# Designing a minibinder against an IrrE N-terminal-like domain

A tryptophan on a helix, with arginines, histidines and other aromatic residues nearby, marks the binding site on this IrrE N-terminal-like domain-containing protein from Actinomycetes. All structures and binding effects described here were computed, and none was measured in a laboratory.

Target sequence: MRAKKAKTPGTTKTSSAKRFTHGHPYASTMWHPWRALREASEIELIWAENLPDGVLGATNGKQIWLSSKQFQTERRCTLTHELVHIELGHDGCQPVAVEKQVCVEAARRLITIDQLRTWLPWALSMEELAECLWVDEDTLKARLENLTAEELQELSTVLSD

Starting binder, 92 residues: NNSPYEADNADEAAEILLGVVSEGGSEEEIQEAAEFFLANIAEEFELTEEEYKIVAEAVYRILAQYANGKITEDQLVDMLYELLTQVEAMAQ

In silico complex, binder last:
């Protein structure tokens, strides 16, 4: 394999990234699916125009096919779903019960309890809540139907008002 | 060309731009970090002049949406990394 030309010695490994005034590397406790994909350099994303009708994403454990025929919010949810499959070691089709577990885990990643505390008191409908949380309605439903006892207690503090 | 930033690749440059934004950088600081990010994208993916214009317009549009309060910081993060992934696919 022919390697690309190496960087000059003056630019490689000097890693002056430590010398910032306002340019500190991004620090966040929030999980972001596209950032997570970029960090997982072993995973290849393939934009697909020819997936079967109704199929938004697929994975073989190393590659993710993501339909180009879905909106940004849907892409975000679909990518997370496929990333969860890979993390669980799935490399092909899974039973319906397993697919449901993946949906719930994806929903937990996309929707934190703090985000629910922020938006749940104000949202007028499931549709509005999903928009505020930047997820599709199926993801929101999966999250709300699978709250832990601890999470229910945390939410009761904002809903009892 | 003598940016105060250094990065080994476009993903590191994206982290720098997002760091400047999240820490409340001035318009001038954000503009400088954005130019740095675009330079890294152009170099890493060997963009043509036409491809560079398209990518630059997309980056500045996303940043403007954030500055105008139309998208959140979390949306900015995902939109920039999604864009980078789309640019990588375009260059293959």
């Amino acid at each position: 394999m022919r390697a690309k030309k190496a960087k000059t010695p003056g630019t490689t490994k000097t890693s002056s990234a430590k010398r910032f005034t306002h340019g500190h590397p991004y620090a966040s406790t929030m999980w972001h699916p596209w950032r997570a994909l970029r960090e997982a350099s072993e995973i290849e994303l393939i934009w697909a125009e020819n997936l079967p009708d109704g199929v938004l994403g697929a994975t073989n454990g190393k590659q993710i096919w993501l339909s180009s025929k879905q909106f940004q919010t849907e892409r975000r949810c679909t990518l997370t779903h496929e990333l969860v499959h890979i993390e669980l070691g799935h490399d092909g089709c899974q039973p319906v019960a397993v697919e449901k577990q993946v949906c719930v885990e994806a929903a937990r990643r996309l929707i934190t309890i703090d985000q629910l505390r922020t938006w749940l008191p104000w949202a007028l409908s499931m549709e509005e809540l999903a928009e505020c949380l930047w997820v599709d309605e199926d993801t929101l439903k999966a999250r709300l139907e699978n709250l832990t006892a601890e999470e229910l207690q945390e939410l009761s503090t904002v809903l009892s008002d | 060309n003598n940016s105060p930033y250094e990065a080994d690749n476009a993903d590191e440059a994206a982290e720098i731009l997002l760091g400047v934004v999240s820490e409340g950088g001035s318009e001038e600081e954000i503009q400088e970090a954005a130019e740095f990010f675009l330079a890294n994208i152009a170099e890493e993916f060997e963009l043509t002049e036409e491809e560079y214009k398209i990518v630059a317009e997309a980056v500045y549009r996303i940043l403007a949406q954030y500055a105008n309060g139309k998208i959140t910081e979390d949306q900015l993060v995902d939109m920039l990394y999604e864009l980078l992934t789309q640019v990588e696919a375009m260059a293959q």

Each trial mutated the parent, meaning the best binder up to that point, and was judged against it.

## Helix 4 along the target's Trp34

Trial 1 changed Val77 to Ala and Tyr81 to Met. Val77 had rested against the target's Tyr26, His32 and Arg35, and Tyr81 against its Trp34, Arg35 and Arg38. With these mutations, the design was predicted to bind far more weakly. It could not be placed reliably, perhaps because a shortened side chain and a lost ring left too little packing surface.

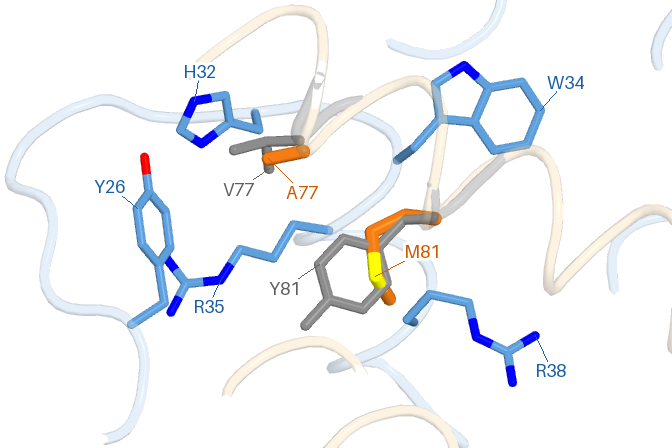
Val77 to Ala and Tyr81 to Met, overlaid on the parent's pose near target Tyr26, Trp34 and Arg38, with old side chains gray, new ones orange and target residues blue. Each close-up shows one of several predicted models, with close polar atoms joined by dashes; the text goes by what most predictions agree on, which may be fewer bonds.

Trial 2 changed Glu29, which lay against target His22, to Asn, and Thr85, which touched target Trp34 and Leu45, to Val. Against the parent, predicted binding was stronger, and this became the new parent. Asn29 made no stable contact, while Val85 met target Trp34, Arg38 and Trp47 in a shifted pose. Exchanging a hydroxyl for a methyl plausibly suited the tryptophans, although neither mutation was tested alone.

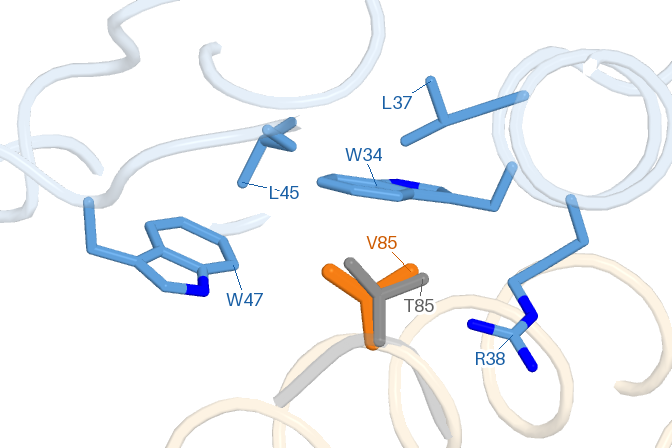
Thr85 to Val beside target Trp34, Arg38, Leu45 and Trp47.

Trial 3 changed Met79 to Leu and Glu82 to Leu. Met79 had touched target Gln72, while Glu82 lay on target Trp34 and formed a salt bridge with its Arg75. The modelled complex was likely much looser than the parent's. No dependable pose emerged to show which mutation was responsible.

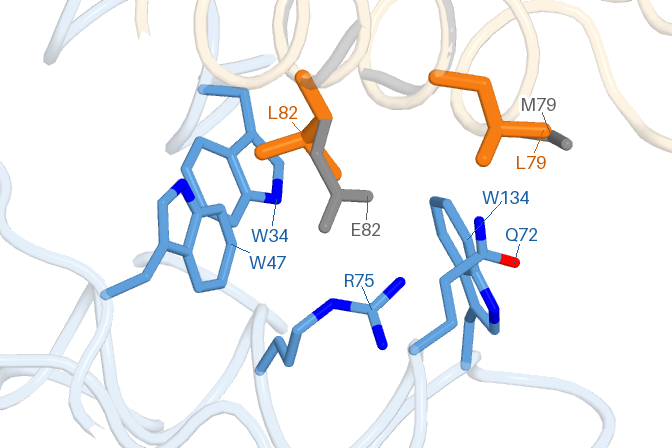
Met79 to Leu and Glu82 to Leu, overlaid on the parent's pose near target Trp34, Gln72 and Arg75.

Trial 4 changed Glu6 to Tyr, Asn29 to His and Asp78 to Met. Glu6 had only grazed the target and Asn29 had stayed clear. Asp78 had packed among target His32, Pro33, Trp34 and Trp134, hydrogen-bonding to the Trp34 backbone and pairing with Arg76. On this prediction, the mutations weakened binding. Tyr6 and His29 made only glancing contact, and Met78 kept some packing but neither polar interaction, a likely cause.

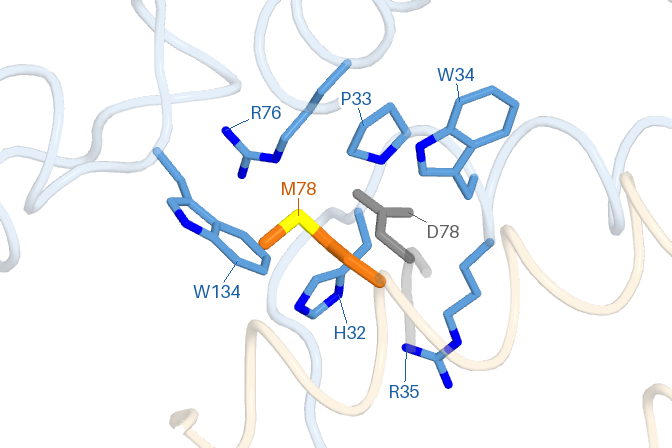
Asp78 to Met among target His32, Trp34, Arg76 and Trp134.

## Helix 1 and the arginine-rich surface

Trial 5 changed Glu15, salt-bridged to target Arg35, to Trp, and Glu23, which brushed target His22, to Lys. With both in the sequence, predicted affinity was much lower. Trp15 packed against target Phe20 and Arg35, and Lys23 found no partner. The added packing apparently could not offset a lost salt bridge and a more positive charge facing a basic site.

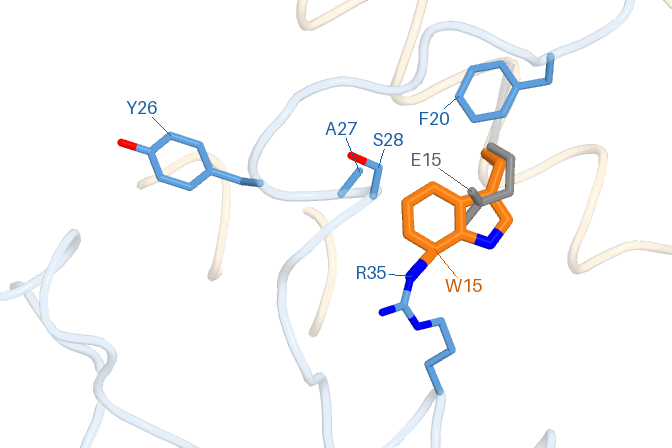
Glu15 to Trp near target Phe20, Tyr26 and Arg35.

Trial 6 changed Glu46 to Tyr, Tyr81 to Glu and Glu82 to Leu. Glu46 had no regular partner, Tyr81 had covered target Trp34, Arg35 and Arg38, and Glu82 had met target Trp34 and Arg75. The binding prediction was a large loss. As in trial 1, no reliable pose was found without Tyr81, suggesting that a carboxylate could not replace its ring even beside arginines.

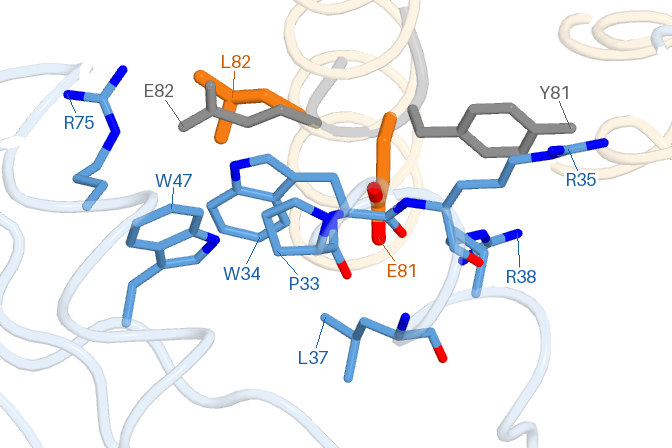
Tyr81 to Glu and Glu82 to Leu, overlaid on the parent's pose near target Trp34, Arg38 and Arg75.

Trial 7 changed Glu15 to Gln, Leu18 to Ala and Glu23 to Gln. The old residues had respectively paired with target Arg35, packed against its Tyr26 and skimmed its His22. Once mutated, the design became a weaker binder in the model. Gln15 only grazed Arg35, Ala18 and Gln23 lost contact, and the binder's Glu73 lost its hydrogen bond to Tyr26. Removing both charge and bulk probably loosened this flank.

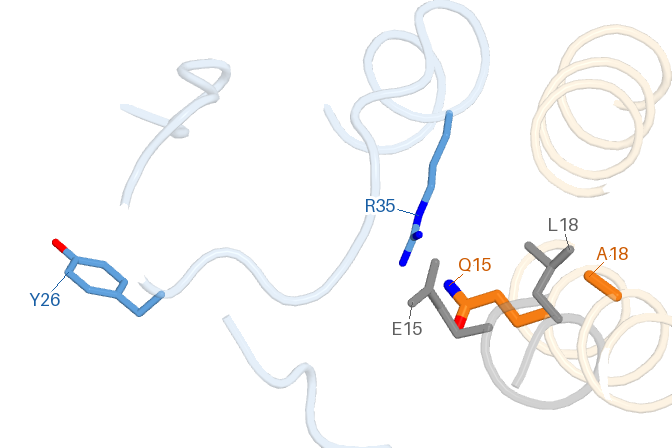
Glu15 to Gln and Leu18 to Ala beside target Tyr26 and Arg35.

## The edge at the target's Gln72

Trial 8 changed Met79, against target Gln72, to Glu, and Glu82, against target Trp34 and Arg75, to Leu. Relative to the parent, computed binding was stronger, and both mutations were carried forward. Glu79 hydrogen-bonded to Gln72, while Leu82 gave up the salt bridge and packed on target Trp34 and Trp47. This design differed from trial 3 only at position 79, so Glu was clearly preferred to Leu there, probably because it complemented the glutamine's amide.

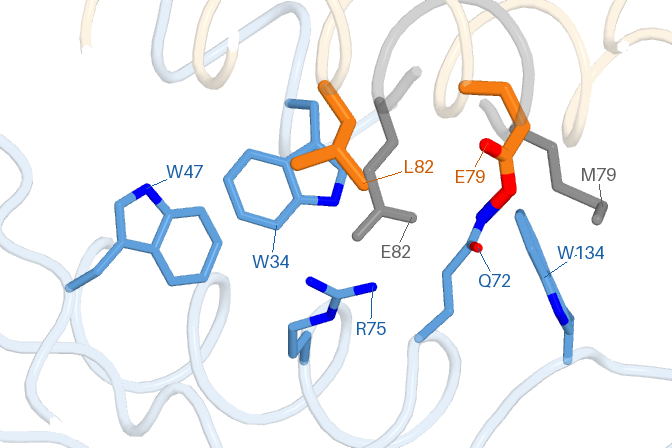
Met79 to Glu and Glu82 to Leu near target Trp34, Trp47, Gln72 and Arg75.

Trial 9 changed Asp8 to Glu, Asp78 to Glu and Glu79 to Met. Asp8 had been free of the target, Asp78 bonded to its Trp34 backbone and Arg76, and Glu79 to its Gln72. The predicted complex was likely looser than the parent's. Glu8 stayed free, and Glu78 kept the salt bridge and reached target His32 but lost the backbone bond. Met79 scarcely reached Gln72, so either lost hydrogen bond could have contributed.

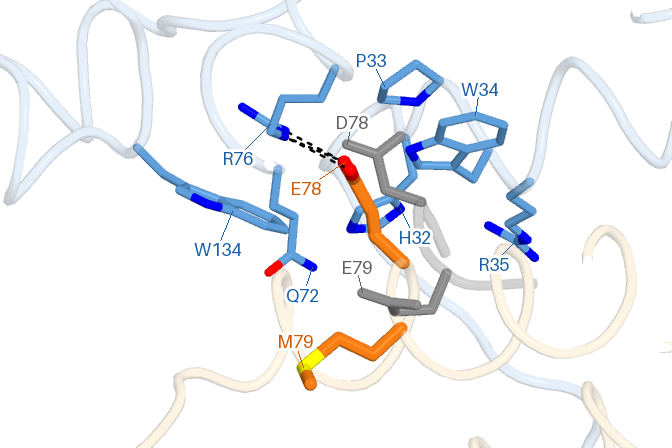
Asp78 to Glu and Glu79 to Met near target Trp34, Gln72 and Arg76.

Trial 10 changed Glu79, hydrogen-bonded to target Gln72, to Val, and Leu84, packed against target Arg38, to Val. By prediction, these mutations made binding far weaker. No trustworthy pose remained. Valine offers no side-chain hydrogen bond, has less reach and favors helices less, any of which might have mattered.

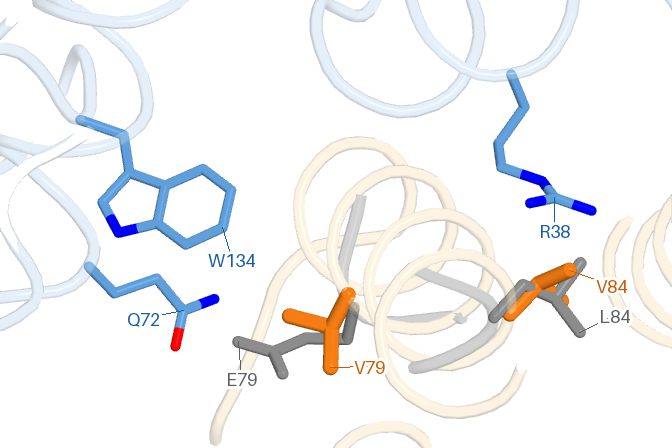
Glu79 to Val and Leu84 to Val, overlaid on the parent's pose near target Arg38 and Gln72.

## The periphery and the groove at the target's His32

Trial 11 changed Asn1 to Tyr and Glu28 to Phe, at positions with no lasting target contact. With these in place, expected affinity fell sharply. Neither ring engaged the target, although the pose shifted and the binder's Asp74 and Val77 lost packing on target His32 and Arg35, respectively. The contacts did not explain so large an effect.

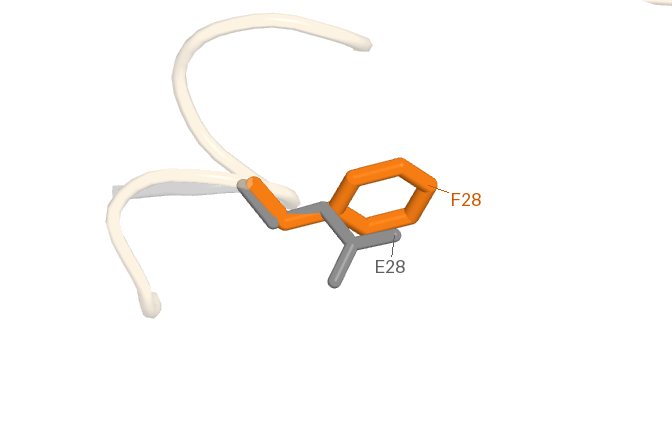
Glu28 to Phe, with the parent overlaid on the new pose and no target residue near enough to draw.

Trial 12 changed Ile30 to Val, Asp78 to Glu and Leu82 to Glu. Ile30 had made no stable contact, Asp78 had bonded to target Trp34 and Arg76, and Leu82 had lain on target Trp34 and Trp47. The computed verdict on binding was a gain, and this design became the parent. Val30 stayed out of contact, Glu78 traded the backbone bond for packing on target His32 while keeping Arg76, and Glu82 regained target Arg75. Pairing both arginines while Glu79 still held target Gln72 may explain the gain, though no mutation was isolated.

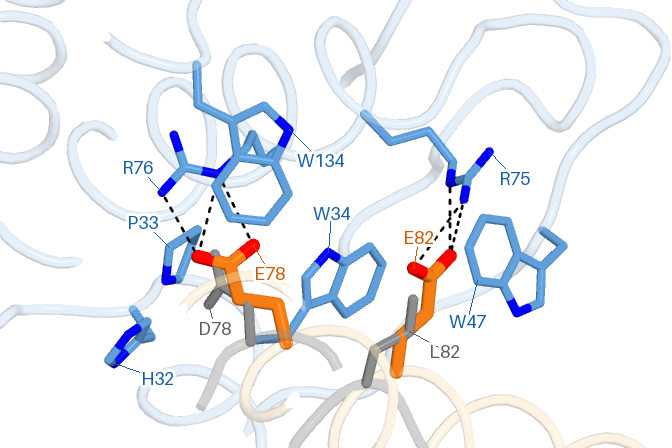
Asp78 to Glu and Leu82 to Glu near target His32, Trp34, Arg75 and Arg76.

Trial 13 changed Asp74 to His, Gln75 to Trp and Glu82 to Ile. Asp74 had hydrogen-bonded to target His32, Gln75 had touched its Trp134, and Glu82 had paired with its Arg75. So mutated, the design became a much weaker binder in the prediction. His74 moved to target Met30, Trp75 lay against its Arg76 and Trp134, and Ile82 kept only its Trp34. Helix 1 also lost its hold on target Tyr26, suggesting that added bulk and lost polar bonds had displaced the binder.

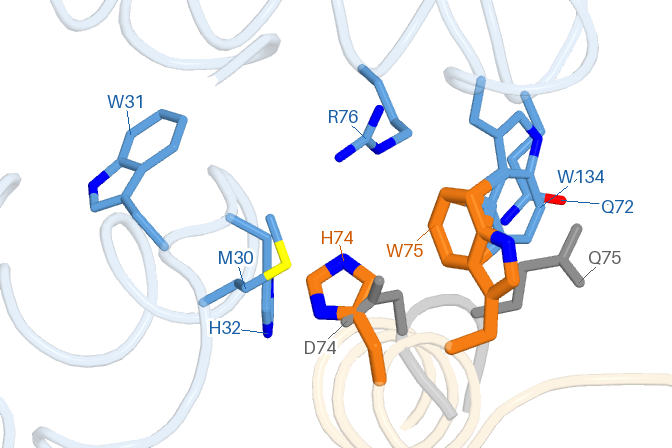
Asp74 to His and Gln75 to Trp near target Met30, His32, Arg76 and Trp134.

Trial 14 changed Glu15 to Ile and Glu78 to Met, residues that had formed salt bridges with target Arg35 and Arg76, respectively. Compared with the parent, modelled binding was far weaker. Ile15 made only faint contact and lacked the backbone hydrogen bond to target Tyr26, while Met78 kept much of the packing. As in trials 4, 5 and 7, neutral side chains seemed poor substitutes for these acids.

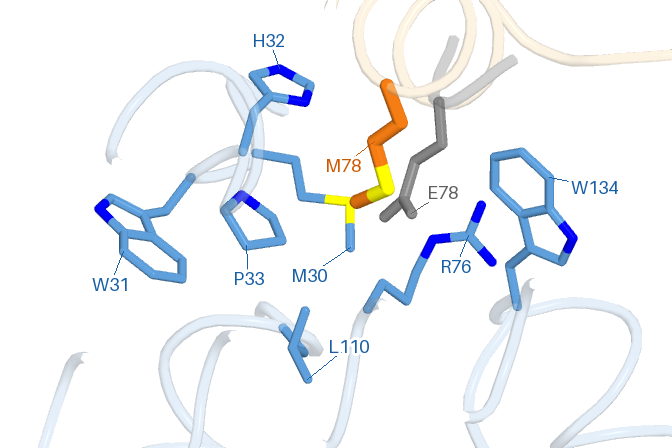
Glu78 to Met among target His32, Pro33, Arg76 and Trp134.

Trial 15 changed Asn29, by then hydrogen-bonded to target His22, to Glu, and Lys70, which had no regular partner, to Glu. The predicted complex was likely about as tight as the parent's, and the parent was retained. Glu29 only brushed His22 and Glu70 stayed free, while the binder's Glu23 gained a hydrogen bond to target His24, possibly offsetting the one lost.

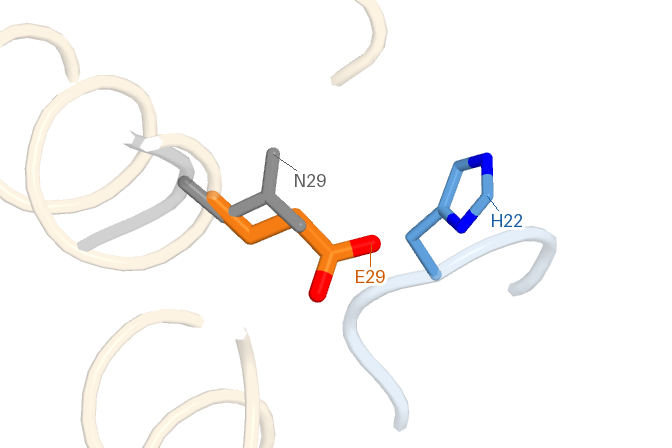
Asn29 to Glu beside target His22.

## The complete interface

The best design came from trial 12. It had a confidently modelled interface and was predicted to bind far better than the starting binder, from which it differed by Glu29 to Asn, Ile30 to Val, Asp78 to Glu, Met79 to Glu and Thr85 to Val.

Final sequence: NNSPYEADNADEAAEILLGVVSEGGSEENVQEAAEFFLANIAEEFELTEEEYKIVAEAVYRILAQYANGKITEDQLVEELYELLVQVEAMAQ

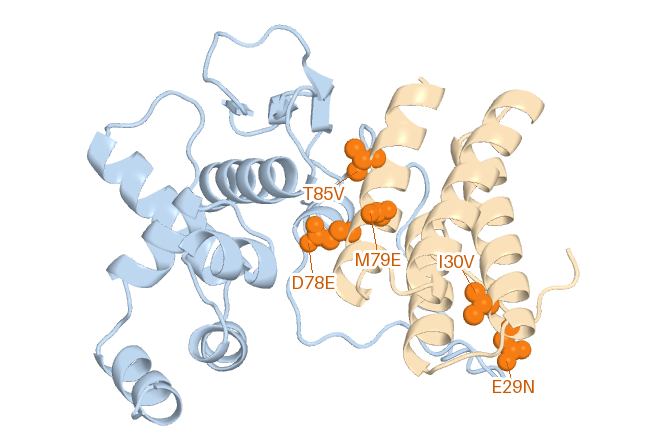
The final complex, with the target pale blue, the binder pale orange and side chains that differ from the start as orange spheres.

The predictions favored a binder whose helix 4 laid nonpolar side chains across the target's aromatic residues: Val77 on Tyr26 and His32, Tyr81 on Trp34, and Val85 between Trp34 and Trp47. Around these, they favored acids, with Glu15 facing target Arg35, Glu78 facing Arg76, Glu79 facing Gln72 and Asp74 facing His32. Binder position 82 accepted Leu when Glu79 was present, although the best design paired Glu82 with target Arg75. The binder's Leu18 and Glu73 held target Tyr26, and its Asp11, Leu84 and Glu88 surrounded target Arg38.

Most of this evidence came from combined mutations. Within that limit, the predictions argued against removing the ring at binder position 81, neutralizing 15 or 78, placing hydrophobic residues at 79, shrinking 18, 77 or 84, and crowding 74 and 75 with rings.